Client: Which part of the target does this antibody cover?

Consultant: A mostly greasy patch where helices lie side by side, rich in leucine, valine and phenylalanine and edged by glutamine, glutamate and arginine. The heavy chain covers most of it, and the light chain sits at the rim near the target's tail. The target is a putative polar-differentiation response regulator DivK from Cupriavidus necator.

Target sequence: MPRRRVLVVDDNADSADSMAELLGLLGHEARAAHGGQQALDLVAEFRPDCVLLDLEMPDMSGFEVLPVLRQACAPRAVQFLALTGRGTAEDQRRSELAGFHAHLTKPLAIEALSRALAAPAPYKER

Client: And the starting antibody? Here are its two variable domains.

Starting design: VH: EVQLVESGGGLVQPGGSLRLSCAASGFNLNWYAMHWVRQAPGKGLEWVAATQPVLKKTTYADSVKGRFTISADTSKNTAYLQMNSLRAEDTAVYYCARELEGFPDILEYWGQGTLVTVSS VL: DIQMTQSPSSLSASVGDRVTITCRASQSISNYLAWYQQKPGKAPKLLIYSASSLQSGVPSRFSGSRSGTDFTLTISSLQPEDFATYYCQQYESGVTFGQGTKVEIK

In silico complex, binder last:
């Protein structure tokens, strides 16, 4: 399994920090950002190849954070994975159309996370 | 509730200047791209400019480059269009619009528009 | 630069008719196309994005489809409130609108 550089974006600090720690235990390099602004400040220094982005943040929509971070990382290709409590087929379709490479439903199983990280997608249409 | 209210339109002579405002409510302007789109009387829609405040990015249609400046004051939650060296062909209703969440360049919310008339 | 050509420029139809409006892109724009409705004196209203996805609150009689660089807006059974001008818009590279299609009562 290729090692990844994963930025975890979640305004819940305990959730973001715990996920980053778990990713480290799985052999990846991970950093936590506790909201969209902190993520934007970190992407130049950390240079992630993958962003795990919580869609349910109270101060700003995770859907809007995605295009902002993608543009900030351009032209470097970055995989975006949605993390959310919403799991209907319509929720998954909306995530796909917005440009997320995977839609991961809470509570997150380690196998689902590992599968998403093991198969980085080529460029996806938005 | 998302709302956009344009103001500042009026009658101006060719070569003159005018500043349009777009007061936003119901969202944080800093994180959303804001657009100006104009419509000459009896004609179609023409995109004019966009700004993404958090990225400090601005883009312009070729027809207005060098004459118009889009900006935002996030402390007032307001976007602006400064229009200089106005021409008769700039006569239009000017709309501000906010993009659909997660979909750059798709315009979900629109203001009511403000009329700019450039005439001698 | 991407140009969007709508057809027809206007049409007359009766309530209950099936109405089809087309929009052609000058080059590939994938599914990056939106449709808007505009009534006189009002701002445009988003109907469809990503070529075929219906915006929230838009009636199901509206649908969109794509074939290559040709895009179609269909109103399955025209209602009195649907008499308006319709615009397509590409967003693959910047923002470009079609010239509009006016749907008038017959």

Consultant: Its numbers simply count along each chain. Heavy-chain W31 is the broadest contact, lying against target G36, Q37, L40, M60, V65 and V68. Heavy-chain F103 meets target L97 and A98, while light-chain Y32 and Y91 hold target R126. All of this, structures and verdicts alike, is computed; nobody has measured it. The starting antibody is our first working design.

Client: Take heavy-chain G102 in CDR-H3, whose backbone hydrogen-bonds to target E64. What does G102K do?

Consultant: It is predicted to bind much worse, so the working design stays as it is. The model no longer settles on a placement for K102, and the backbone bond to E64 can't be counted on. Glycine has no side chain, so a long lysine probably crowds a tight spot, even with an acidic residue nearby.

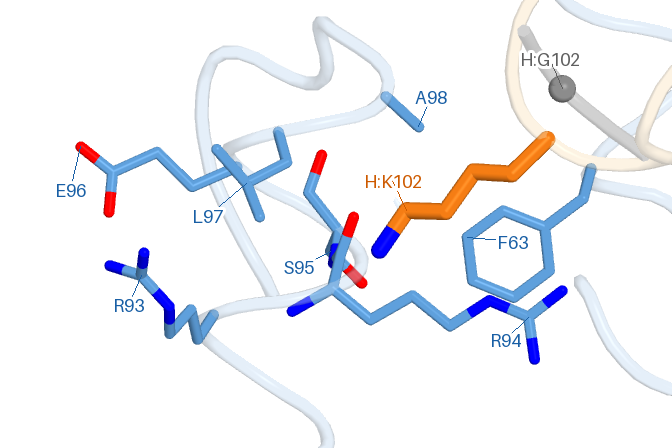
Heavy-chain G102K laid onto the earlier design's pose, with the old side chain in gray, the new one in orange and target residues including F63, E96 and L97 in blue. Each close-up shows one of several predicted models, with close polar atoms joined by dashes; the text follows the consensus of the predictions, so the two can differ.

Client: What about W31L, E99A and G102V together, all in the heavy chain? E99 sits near target E64, like charge facing like.

Consultant: The modelled interface deteriorates badly, and the variant is dropped. A99 would relieve the repulsion with E64, yet none of the three new residues is placed reliably. Leucine is smaller than tryptophan and has no ring, so W31L may give up much of the cover over G36, L40 and V68. The three substitutions can't be separated here.

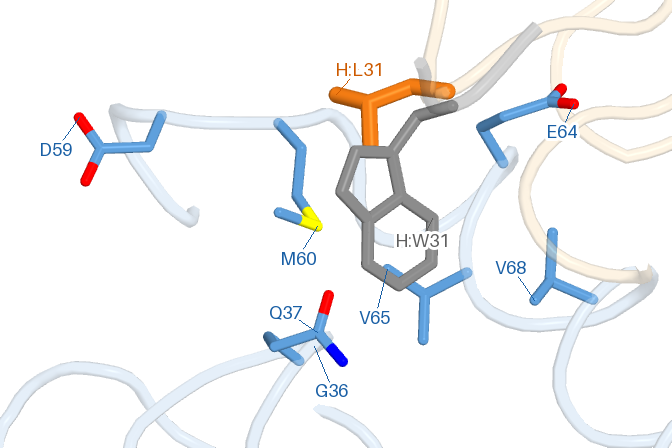
Heavy-chain W31L laid onto the earlier design's pose, near target G36, Q37, M60, V65 and V68.

Client: Now heavy-chain L100Q with light-chain S30V and Y32F. L100 only grazes target E64, S30 hydrogen-bonds to target E125, and the Y32 side chain bonds to the backbone of R126.

Consultant: Predicted affinity drops sharply, and the working design is unchanged. Y32F keeps the ring but loses the hydroxyl that made the bond to R126. S30V swaps a polar group for a greasy one beside charged E125, which is a plausible part of the trouble. The model leaves all three unresolved, so the blame stays shared.

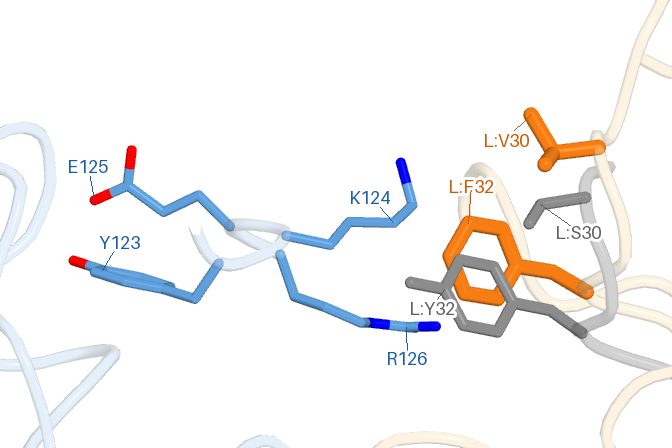
Light-chain Y32F and S30V beside target Y123, K124, E125 and R126.

Client: Next, heavy-chain L100G and F103Y with light-chain Y91K. Y91 touches target R126 through a backbone hydrogen bond.

Consultant: This variant is predicted to bind far worse and isn't kept. F103Y retains an aromatic ring near L97 and A98, and L100G removes a side chain that did little. Y91K may be the awkward one, since it brings a positive charge close to positive R126. That is only an inference, because no new contact is modelled with confidence.

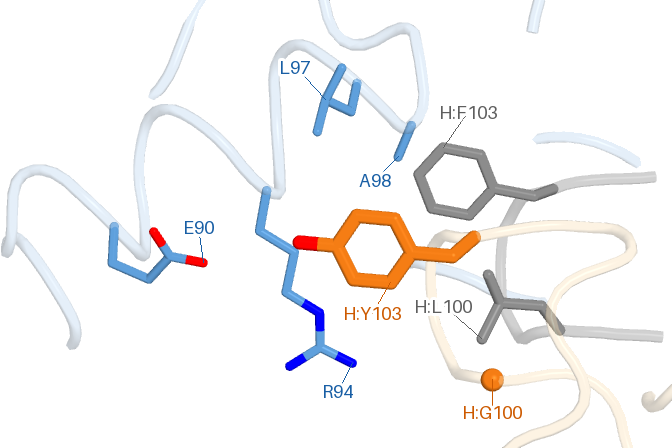
Heavy-chain F103Y and L100G near target E90, R94, L97 and A98.

Client: Consider heavy-chain K57R with light-chain N31S and S53R. K57 lies against target Q71, N31 has no steady contact, and S53 just reaches L97.

Consultant: The modelled interface collapses, and the working design stands. K57R keeps the charge and N31S alters a residue that wasn't touching the target, so neither looks drastic. S53R puts a long, charged side chain where a small one brushed greasy L97, and it may not fit. The contacts can't confirm that.

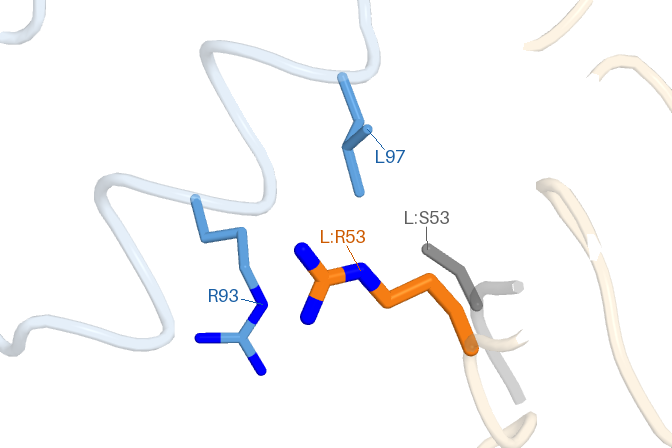
Light-chain S53R near target R93 and L97.

Client: How about heavy-chain G102W with light-chain S30N and N31W?

Consultant: Predicted affinity falls a long way, so this one is set aside. Tryptophan is the bulkiest replacement possible for G102, whose backbone bonds to E64, and size is again the likely problem. S30N stays polar near E125, and N31W adds a large ring at a position without a steady contact. Neither is isolated from G102W.

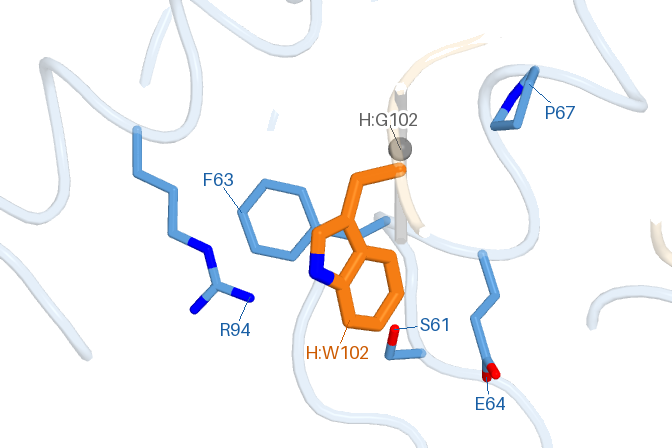
Heavy-chain G102W among target S61, F63, E64, P67 and R94.

Client: And heavy-chain N30S and A33R with light-chain Y91R? N30 skims target Q37, and A33 skims E64.

Consultant: Much worse binding is predicted, and nothing is carried forward. R33 could in principle attract E64, but arginine is far larger than alanine and may not fit that place. Y91R also sets positive charge near R126. The new side chains have no dependable positions, so the contacts can't divide the loss.

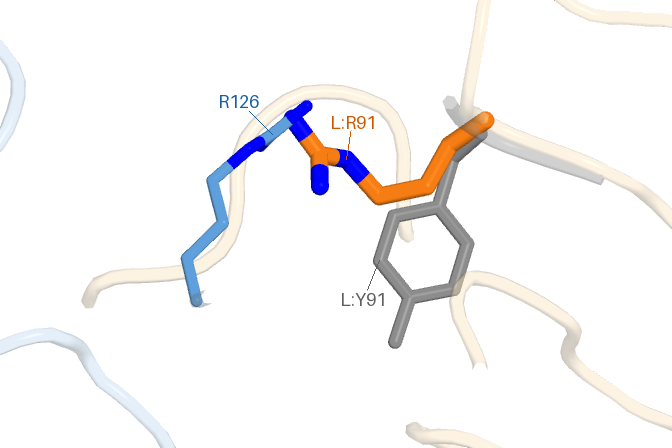
Light-chain Y91R laid onto the earlier design's pose, beside target R126.

Client: Try heavy-chain L55I with light-chain S50W and Y91W. L55 rests on target V68 and Q71, and S50 rests on L97.

Consultant: The modelled interface deteriorates severely, leaving the working design in place. L55I is a mild change, greasy for greasy. S50W is not: a small residue snug against L97 becomes a very large one, which could push the chains apart. Y91W may contribute too, and this variant can't tell us.

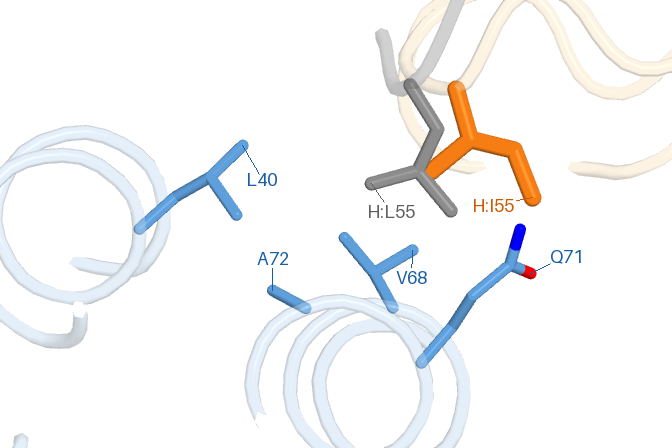
Heavy-chain L55I near target L40, V68, Q71 and A72.

Client: What of a single light-chain substitution, S52I? S52 is in CDR-L2, with no steady target contact.

Consultant: Predicted affinity is about the same, so the working design isn't replaced. I52 finds no steady contact either. Heavy-chain V54 gains packing against target L40, but without any visible benefit. A greasy side chain probably has little to hold here, where the nearby target residue is charged R93.

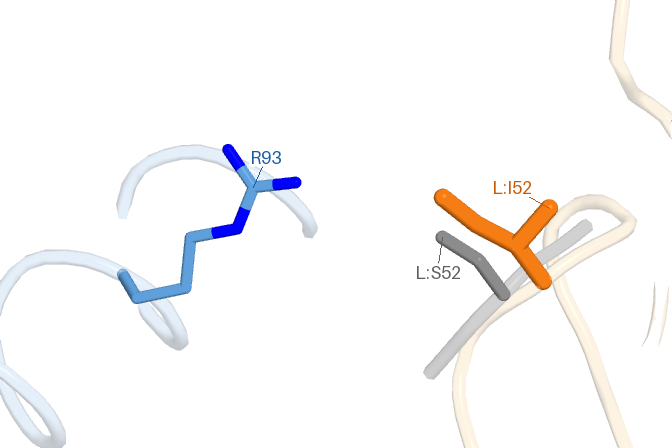
Light-chain S52I near target R93.

Client: Then light-chain S30M, alone, at the residue that bonds to E125.

Consultant: It is predicted to bind far worse and is not adopted. With only one substitution, the loss belongs to S30M. Methionine is greasy and can't readily replace serine's hydrogen bond to charged E125. The model gives no trustworthy position for M30, so the details stay open.

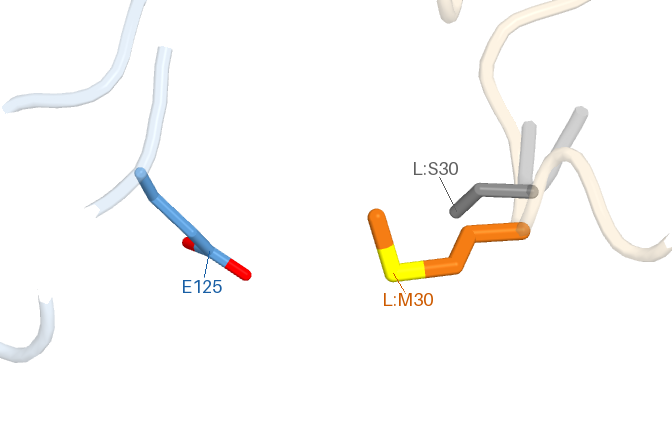
Light-chain S30M beside target E125.

Client: Light-chain Y32K plus Y91W, both facing R126?

Consultant: No real change is predicted, and the working design is retained. K32 only grazes R126, losing tyrosine's packing and its bond to the R126 backbone. W91 now packs on R126, while heavy-chain E101 gains contact with target F63 and E64. The tryptophan's broad ring may make up for what Y32 gave, though the pair can't be untangled.

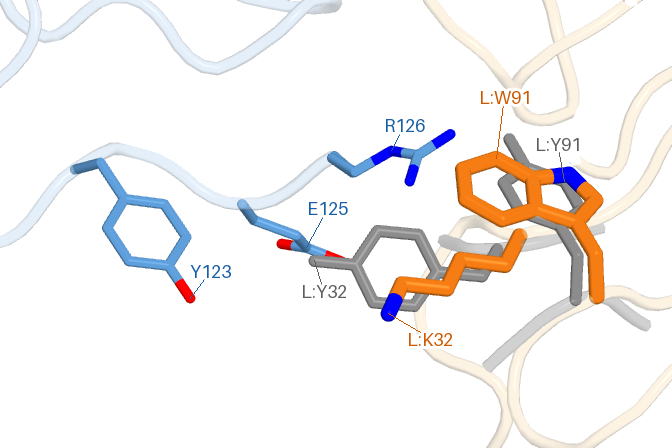
Light-chain Y32K and Y91W around target Y123, E125 and R126.

Client: Heavy-chain F103S and P104F with light-chain N31T? P104 packs on target P67.

Consultant: Predicted binding becomes much worse, and the variant is rejected. F103S trades a large ring for a small polar group opposite greasy L97 and A98, a likely source of loss. P104F adds bulk by P67, and N31T changes a residue with no steady contact. None is resolved in the model, so their shares are unknown.

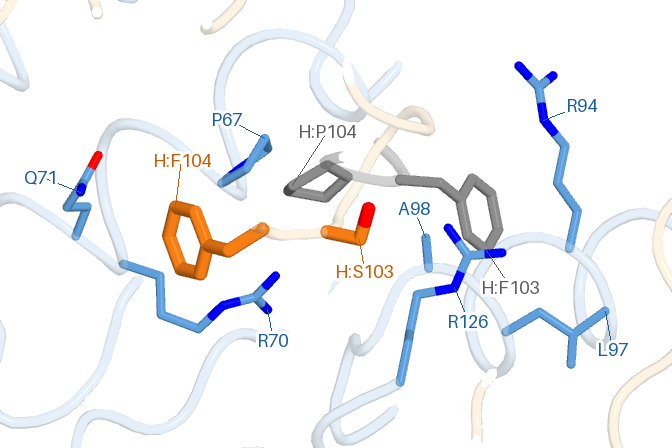
Heavy-chain P104F and F103S near target P67, R70, Q71, L97 and A98.

Client: Back to light-chain position 52, with S52D alone.

Consultant: The modelled interface improves, and S52D joins the working design. Where serine had no steady contact, D52 forms a salt bridge with target R93. Opposite charges suit each other, which probably explains the gain, and isoleucine could offer nothing similar.

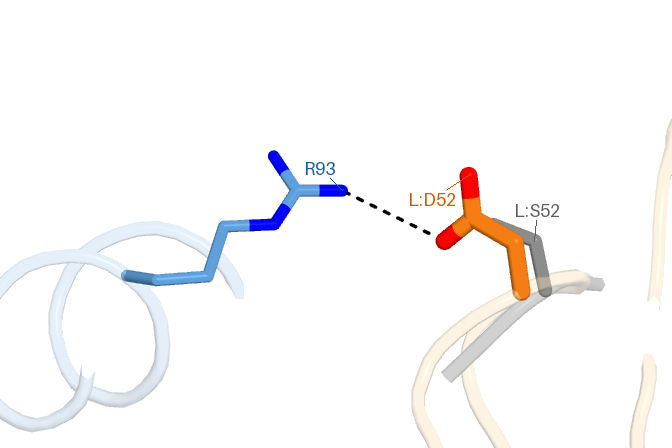
Light-chain S52D facing target R93.

Client: On that design, heavy-chain K57N and E101P? K57 now just grazes Q71. E101 bonds to and packs on S61, and its backbone bonds to R94.

Consultant: Predicted affinity increases, and both substitutions are carried forward. N57 still grazes Q71, while P101 lightly touches F63, E64 and R94. Heavy-chain Y32 gains a hydrogen bond to E64 and Q52 packs on V68, whereas G102 loses its backbone bond to E64 and E99 no longer sits close to that residue. Removing E101's negative charge near acidic E64 may help, but the two substitutions were not tested apart.

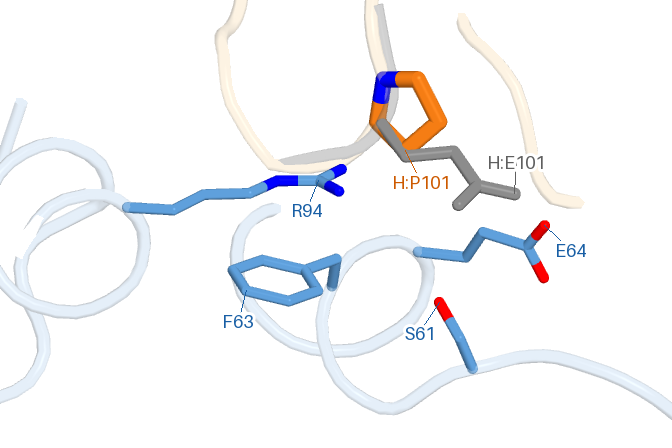
Heavy-chain E101P near target S61, F63, E64 and R94.

Client: And heavy-chain Y32L and V54L with light-chain S53A? Y32 bonds to and packs on E64, V54 packs on L40 and V68, and S53 grazes L97.

Consultant: This variant is predicted to bind better and becomes the working design. L32 gives up the hydrogen bond but still packs on E64. L54 keeps L40 and V68, and A53 still grazes L97. Heavy-chain W31 and P101 now pack on E64, P101 also on F63, while Q52 leaves V68. Leucine's extra bulk at 54 may suit the greasy surface, though no single substitution can claim the gain.

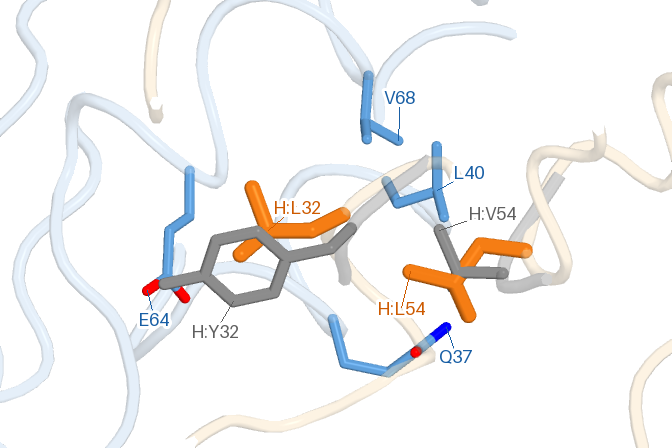
Heavy-chain V54L and Y32L near target Q37, L40, E64 and V68.

Client: So which design comes out best overall?

Consultant: This latest one, with heavy-chain Y32L, V54L, K57N and E101P and light-chain S52D and S53A. It is predicted to bind far better than the starting antibody.

Final design: VH: EVQLVESGGGLVQPGGSLRLSCAASGFNLNWLAMHWVRQAPGKGLEWVAATQPLLKNTTYADSVKGRFTISADTSKNTAYLQMNSLRAEDTAVYYCARELPGFPDILEYWGQGTLVTVSS VL: DIQMTQSPSSLSASVGDRVTITCRASQSISNYLAWYQQKPGKAPKLLIYSADALQSGVPSRFSGSRSGTDFTLTISSLQPEDFATYYCQQYESGVTFGQGTKVEIK

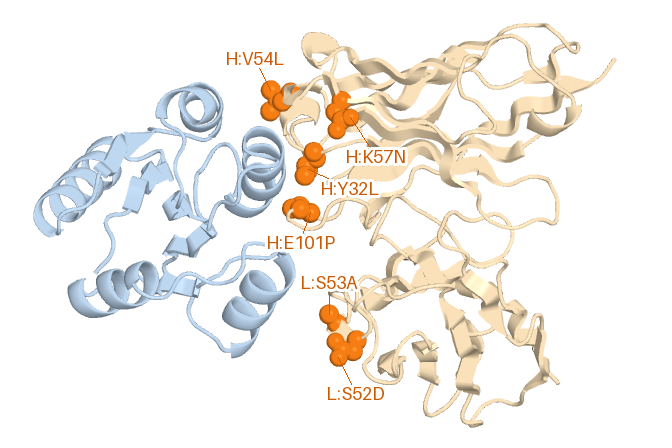
The whole final complex, target in pale blue and binder in pale orange, with side chains that differ from the start as orange spheres.

Client: What does this target want from a binder?

Consultant: The predictions favor a greasy heavy-chain core: W31 over G36, V65 and V68, leucines at 54 and 55 on V68, and F103 against L97 and A98. Replacing W31 or F103 came out badly every time, though always in company. Heavy-chain G102 should stay glycine, since lysine alone was costly and valine and tryptophan failed in combinations. Proline at 101 looks favorable beside F63 and E64, but it arrived with K57N.

On the light chain, position 30 favors serine by E125, and methionine there is clearly disfavored. Position 52 favors a negative charge for R93, though that salt bridge is not among the final model's listed contacts. Small residues look safest at 50 and 53, by L97. Near R126, lysine or arginine at 91 is best avoided, with some doubt; tryptophan there was tolerated alongside Y32K but not in another combination. Above all, the predictions warn against bulk in tight places and greasy side chains where a polar contact is needed.